The chemical problem at this site on a bacterial DUF2000 domain-containing protein is how to grip a surface crowded with charge. Its helices present arginines and lysines alongside acidic side chains, with little nonpolar surface between them.

Target sequence: MDHDTKIGIIVRDDLQTWQKLNVTAFLVAGIAAAAPETIGEPYEDGSGNTYLFILGQPVYVFAASAEHLQRTRNRALSREVPLAIYTKDMFATSNDKDNRAVVKAVQAEDLDIVGLALRADRKTFDKIVNGLKLHA

Starting minibinder, 93 residues: DAAEERRRLYRRLVLRQARRVAERLGDEDADKVVERLEEYLENYPDFDEEDLDFLDRFLDILYDGGDYYEAEKVLAEAVEHLRERARRRRRRR

In silico complex, binder last:
Amino acid sequence: MDHDTKIGIIVRDDLQTWQKLNVTAFLVAGIAAAAPETIGEPYEDGSGNTYLFILGQPVYVFAASAEHLQRTRNRALSREVPLAIYTKDMFATSNDKDNRAVVKAVQAEDLDIVGLALRADRKTFDKIVNGLKLHA
Amino acid sequence: DAAEERRRLYRRLVLRQARRVAERLGDEDADKVVERLEEYLENYPDFDEEDLDFLDRFLDILYDGGDYYEAEKVLAEAVEHLRERARRRRRRR
Repeated sequence: MDHDTKIGIIVRDDLQTWQKLNVTAFLVAGIAAAAPETIGEPYEDGSGNTYLFILGQPVYVFAASAEHLQRTRNRALSREVPLAIYTKDMFATSNDKDNRAVVKAVQAEDLDIVGLALRADRKTFDKIVNGLKLHA
Repeated sequence: DAAEERRRLYRRLVLRQARRVAERLGDEDADKVVERLEEYLENYPDFDEEDLDFLDRFLDILYDGGDYYEAEKVLAEAVEHLRERARRRRRRR
């Protein structure tokens, strides 16, 4: 399958396993909503039952330090690549409204980033994620 | 102007990160390298893709070991690139 873009999720390496899974799930939704062309077709089994679609292209998942997450955010910003973001403060809330408020309350330089998601063309994507390691 | 705001934010974020790295390294000369980076960013706010590649290299070198001599060398190359670009613009008049 020819994919002109790459999709990446970067999670902070010091998160608990459930946090990494949860952050990944939330962030990919932003990519799918912003780029519906990344969504595949619905599924059908051999009995004719149908199931919801999922993404139609690979997702690369990286683990990174806090410093490397900040670097990645800066690289995406300079190249005008939109990001989905998850901050540590968002773990302390219990609803979408409060999540939005805790992000709004913090200056960009002070965000405690625990997760990022991006989609970009292959060349731009590779520049932004250069030096990150795929999650084990 | 959204593009100008993004460039100002980018400069602020890059300097904040460079200062944090210099503090972690604890080297007196690292502070001087950050001052030179600040001068570069203030005097040349309009960056092309090659400028961004130089900045990425600068920050990577600083993070990897705090080798400020190598980081300064990369920044000097970036400054020369900007000066050459400025000279080409004047000649097109």

The binder met the site with its first and third helices. A script chose the mutations, all in the binder, and applied each set to the running best. Nothing was measured experimentally; all structures and binding effects are computational predictions.

## Trial 1

Arg6His + Leu13Arg + Arg16Gln altered helix 1. Arg6 and Arg16 had formed salt bridges with target Glu80 and Asp110, respectively, while Leu13 rested against target Arg73, Ala108 and Glu109. This binder was a far weaker predicted hit than the running best. No reliable bound arrangement emerged, perhaps partly because the new Arg13 repelled target Arg73.

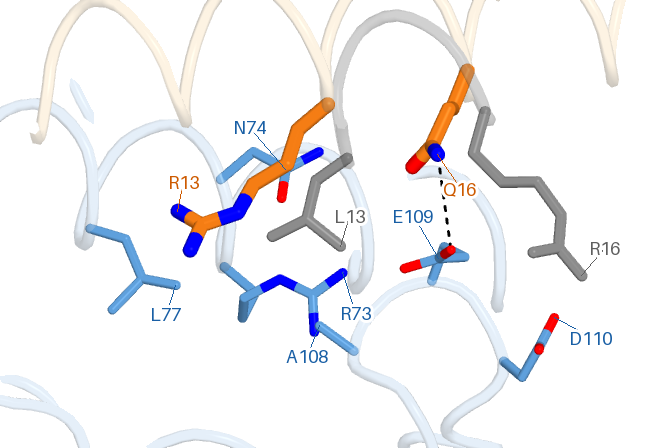
Leu13Arg and Arg16Gln near target Arg73, Glu109 and Asp110, with old side chains gray, new ones orange and target residues blue. The close-ups each come from a single predicted structure, whose polar contacts are dashed; the text follows the consensus of the predictions, so the two can differ.

## Trial 2

Before Leu9Lys + Arg12Lys + Glu49Arg, Leu9 touched target Leu77, Arg12 paired with target Glu109, and Glu49 with target Arg79 and Lys127. With these mutations, the binder's hold was predicted to loosen sharply. Its placement became uncertain, plausibly because position 49 now brought positive charge to a positive patch.

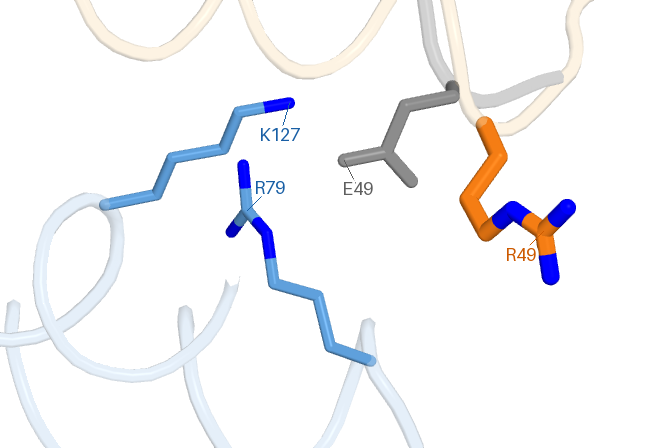
Glu49Arg beside target Arg79 and Lys127.

## Trial 3

Tyr10Leu + Arg12Gln + Tyr63Pro replaced a partner of target Glu109 and two tyrosines, Tyr10 lying against target Asn74 and Ser78, and Tyr63 against target Arg71. The modelled variant performed far worse than the running best and could not be placed reliably. Proline may have disrupted helix 3.

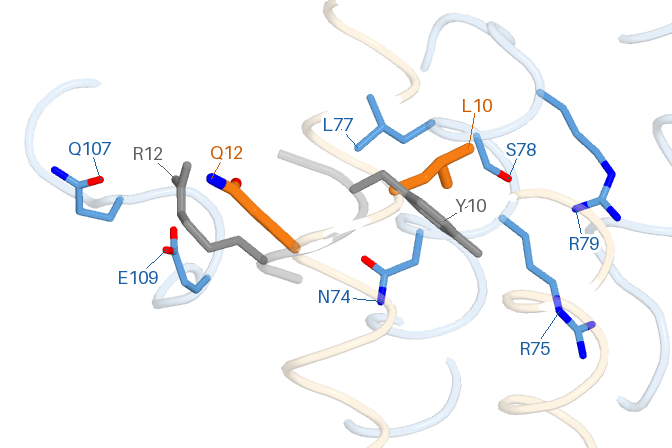
Tyr10Leu and Arg12Gln overlaid on the earlier pose, near target Asn74, Ser78 and Glu109.

## Trial 4

Tyr10Gln + Arg20Ser + Asp56Phe came next. Arg20 had hydrogen-bonded to the backbone of target Glu109, and Asp56 had paired with target Arg75 and Arg79. The mutant's predicted binding was greatly diminished, with no clear docking position. A likely contributor was phenylalanine's inability to offset the arginines' charge.

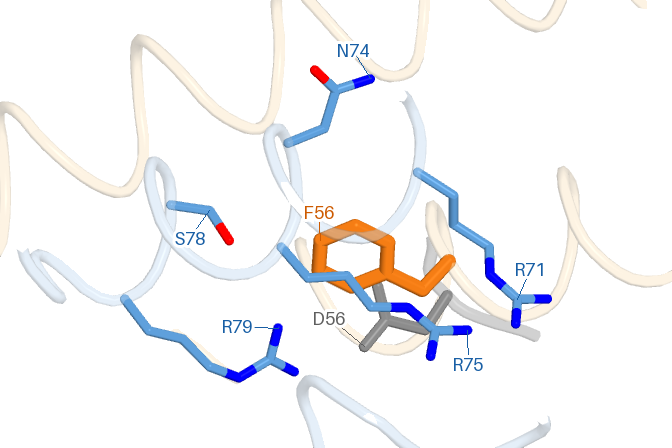
Asp56Phe overlaid on the earlier pose, near target Arg75 and Arg79.

## Trial 5

Arg12Thr + Leu13Thr + Val14His changed two residues touching target Glu109, plus a valine that grazed target Asn74. The prediction flagged a large affinity loss and gave no dependable complex. Threonine probably fell short of the old contacts, and its branching suits helices poorly.

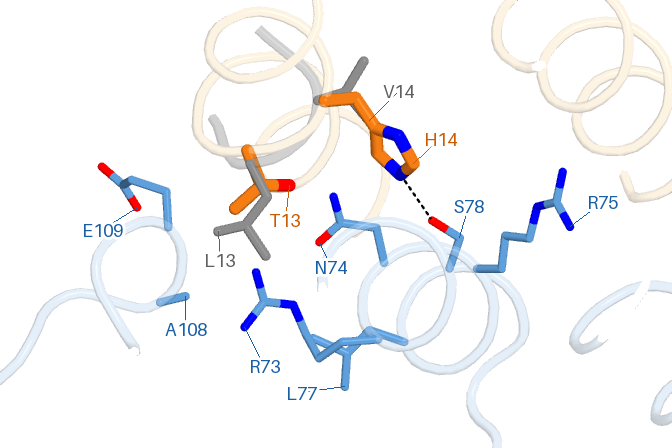
Leu13Thr and Val14His near target Arg73, Asn74 and Glu109.

## Trial 6

Leu9Gln + Leu13Met + Arg20His replaced the leucines against target Leu77 and Ala108, and the arginine reaching the target's Glu109 backbone. The computed verdict was greatly reduced binding, with the interface unresolved. Polar glutamine may have been a poor cover for the target's leucine.

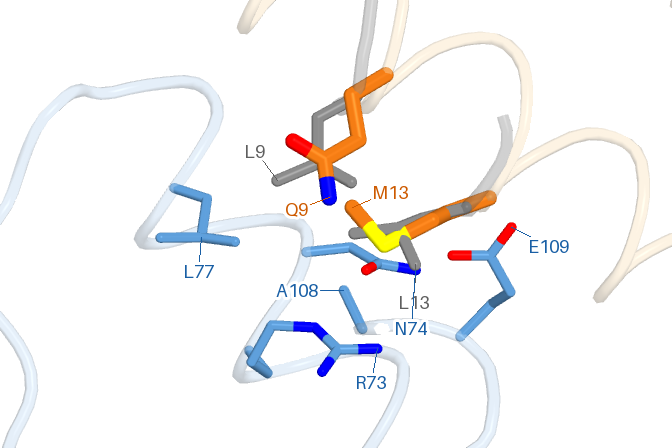
Leu13Met and Leu9Gln near target Arg73, Leu77 and Ala108.

## Trial 7

Tyr10Leu + Leu13Trp + Asp56Gln revisited residues touching target Ser78, Ala108 and Arg75, respectively. The binder came out as a much weaker predicted hit than the running best, lacking a convincing fit. Tryptophan may have crowded its surroundings, while glutamine surrendered a complementary charge.

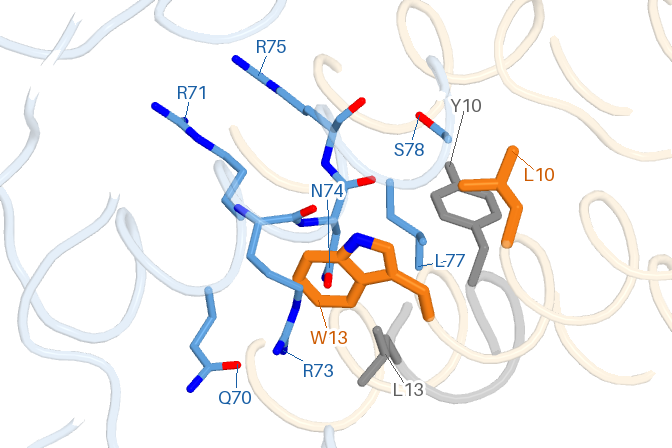
Leu13Trp and Tyr10Leu overlaid on the earlier pose, near target Arg73, Asn74 and Leu77.

## Trial 8

Leu13Val + Gln17Trp + Asp56Tyr brought in Gln17, which had lain against target Gln70 and Arg71, hydrogen-bonding to the target's Asn74 and Glu67 backbone. With this set present, the modelled hold loosened drastically, leaving no trustworthy contacts. A bulky indole probably could not reproduce the amide's hydrogen bonding.

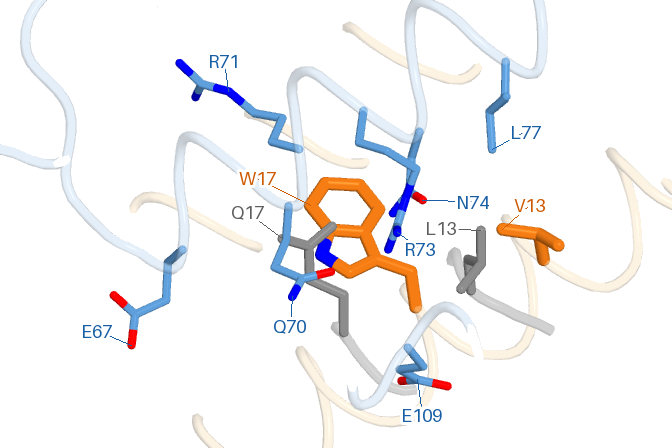
Gln17Trp and Leu13Val near target Glu67, Gln70, Arg73 and Asn74.

## Trial 9

Arg6Lys + Gln17Ser + Leu52Met changed the partners of target Glu80 and Asn74, plus a helix 3 leucine against target Ser78 and Arg79. The variant was predicted to perform worse than the running best, still the starting design. Its position was uncertain; serine may have been too short to stand in for glutamine.

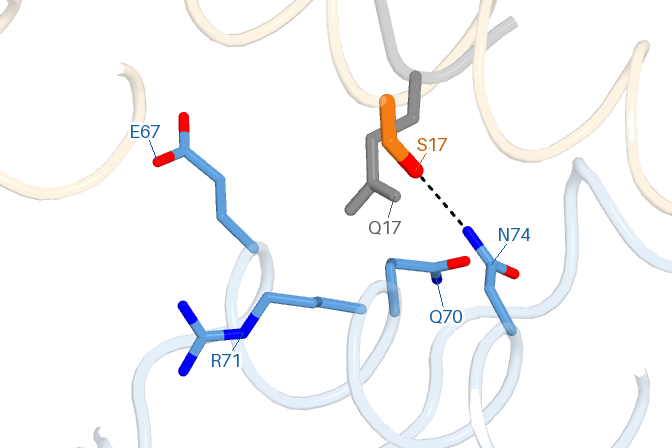
Gln17Ser near target Glu67, Gln70, Arg71 and Asn74.

## Trial 10

In Asp46Lys + Tyr63Met + Glu80Arg, only Tyr63 had a steady partner, target Arg71. The binder's Asp46 sat in a loop and its Glu80 in helix 4. This binder was a stronger predicted hit and became the running best, carrying all three mutations forward.

Met63 nestled against target Glu67, His68 and Arg71, and binder Tyr44 settled against target Ser78. Meanwhile, binder Tyr10, Gln17 and Arg24 lost their respective contacts with target Asn74, Gln70 and Glu67. Flexible methionine may have fitted better than a rigid ring, though the charge reversals could also have contributed.

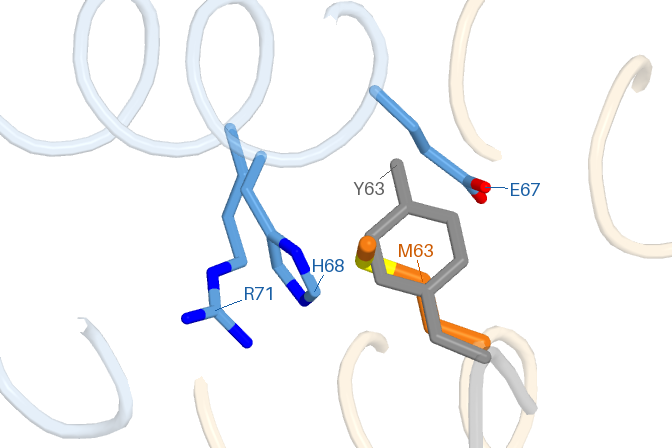
Tyr63Met beside target Glu67, His68 and Arg71.

## Trial 11

Tyr10Ile + Tyr44Ala + Asp53Pro replaced tyrosines touching target Ser78 and an aspartate paired with target Arg79 and Lys127. A large predicted affinity loss was flagged, and no credible complex appeared. Proline removed a charge and probably distorted helix 3 too.

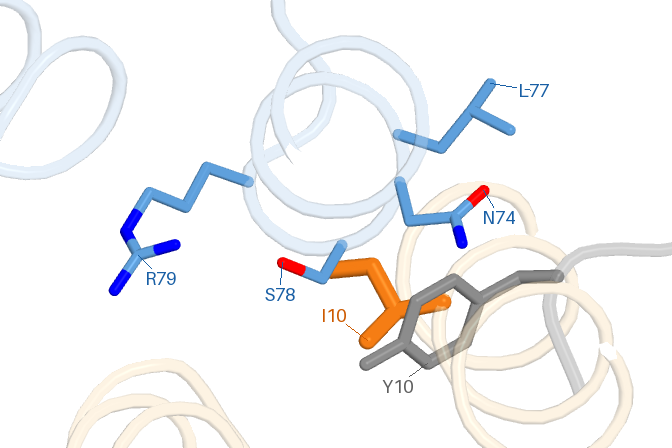
Tyr10Ile overlaid on the earlier pose, near target Leu77 and Ser78.

## Trial 12

Before Arg16Met + Gln17Glu + Leu52Arg, Arg16 paired with target Asp110, Gln17 hydrogen-bonded to target Asn74, and Leu52 leaned on target Arg79. The verdict was sharply reduced predicted binding.

Met16 still touched target Glu109 but made no salt bridge. Glu17 only brushed target Gln70 and Asn74, as Arg52 did target Ser78 and Arg79. Binder Tyr44 and Met63 also lost packing. Lost polar interactions and repulsion between arginines could explain the drop.

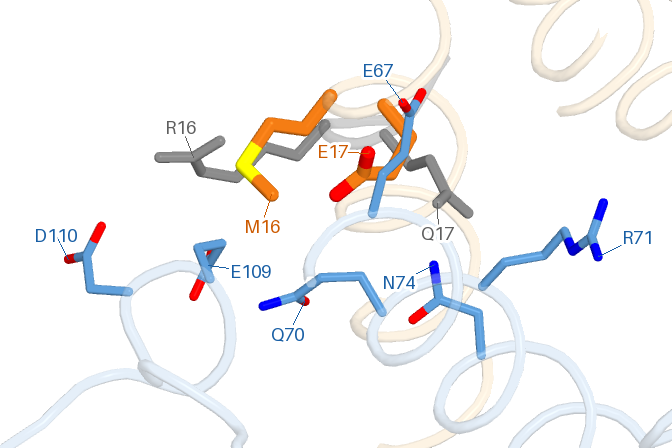
Gln17Glu and Arg16Met near target Gln70, Asn74, Glu109 and Asp110.

## Trial 13

Asp1Ser + Leu13Ala + Tyr44Phe changed the free N-terminal residue, the leucine against target Arg73, Ala108 and Glu109, and a tyrosine hydrogen-bonded to the target's Ser78 backbone. The result was a far weaker predicted hit than the running best.

Ala13 touched only target Asn74, and Phe44, lacking the hydroxyl, made no lasting contact. Binder Arg20 and Arg24 gained salt bridges, but these apparently could not make up for the losses.

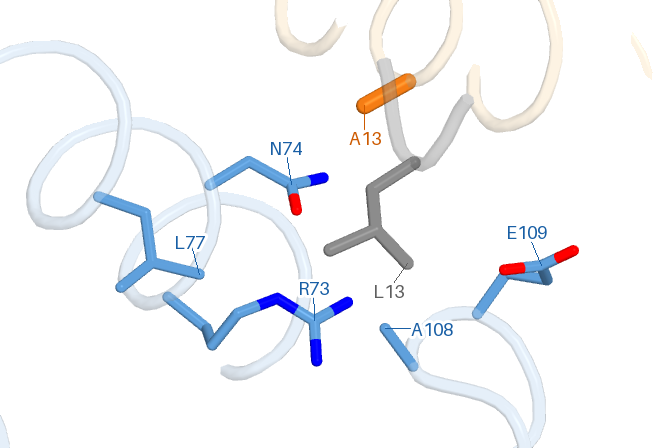
Leu13Ala near target Arg73, Asn74, Ala108 and Glu109.

## Trial 14

Arg12Gln + Arg16Glu + Gln17Arg replaced the partners of target Glu109, Asp110 and Asn74. With these present, the hold was expected to loosen greatly, and the binder found no definite seat. Like charges probably met, Glu16 facing target acids and Arg17 facing target Arg71.

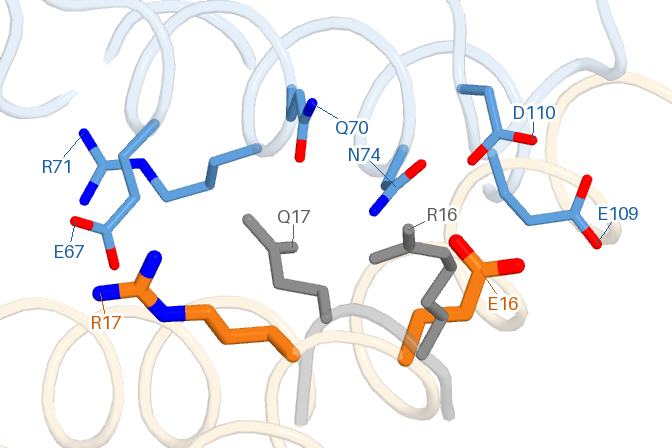
Gln17Arg and Arg16Glu overlaid on the earlier pose, near target Arg71, Glu109 and Asp110.

## Trial 15

Before Arg20Ala + Asp53Ser + Met63Trp, Arg20 skimmed target Gln70, Asp53 paired with target Arg79 and Lys127, and Met63 lay against target Glu67, His68 and Arg71. The modelled variant performed worse than the running best.

Ala20 had no steady partner, Ser53 hardly reached the basic pair, and Trp63 merely grazed target Arg71, against which binder Gln17 no longer packed. Both lost charge and an awkward ring may have mattered.

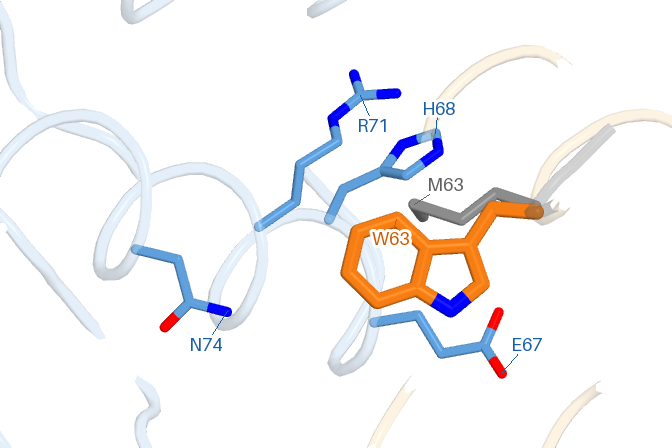
Met63Trp near target Glu67, His68 and Arg71.

## Trial 16

Tyr10Ser + Val14Thr + Asp29Glu changed a tyrosine against target Leu77 and Ser78, a valine just reaching target Asn74, and a helix 2 residue without steady target contact. The mutant's predicted binding was enhanced, and all three mutations were kept.

Each new residue showed the same contacts as its predecessor. Binder Gln17 regained target Gln70 and binder Arg24 its salt bridge with target Glu67, while binder Tyr44 lost packing. A smaller residue at position 10 may have let helix 1 settle, but the contacts do not clearly explain the gain.

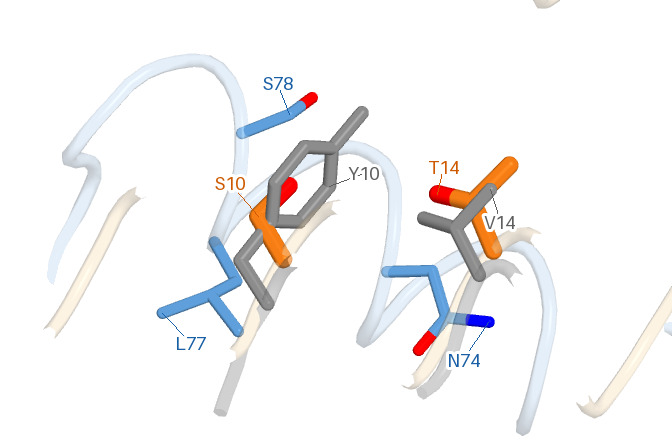
Tyr10Ser and Val14Thr near target Asn74, Leu77 and Ser78.

## What the target wants

The overall best design carried Tyr10Ser + Val14Thr + Asp29Glu + Asp46Lys + Tyr63Met + Glu80Arg. It had a confidently modelled interface and was predicted to bind far better than the start.

Final sequence: DAAEERRRLSRRLTLRQARRVAERLGDEEADKVVERLEEYLENYPKFDEEDLDFLDRFLDILMDGGDYYEAEKVLAEAVRHLRERARRRRRRR

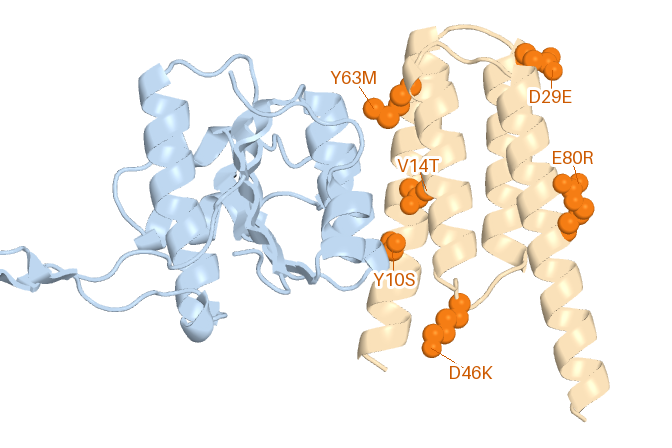
The final complex, with the target pale blue, the binder pale orange and side chains that differ from the start as orange spheres.

Because mutations always came in groups, each positional preference is an inference. On binder helix 1, the predictions favor leucines at 9 and 13 to cover target Leu77 and the surface around Ala108, glutamine at 17 for hydrogen bonding, and arginines at 12, 16, 20 and 24 facing target Glu109, Asp110 and Glu67. Position 10 need not be aromatic, since serine served.

On helix 3, they favor acids at 49, 53, 56 and 60 facing the target's arginines and lysines, with leucine at 52 and flexible methionine at 63 for packing. They disfavor putting like charges face to face, neutralizing those acids, replacing binder Leu13 or Gln17, and introducing proline into helix 3.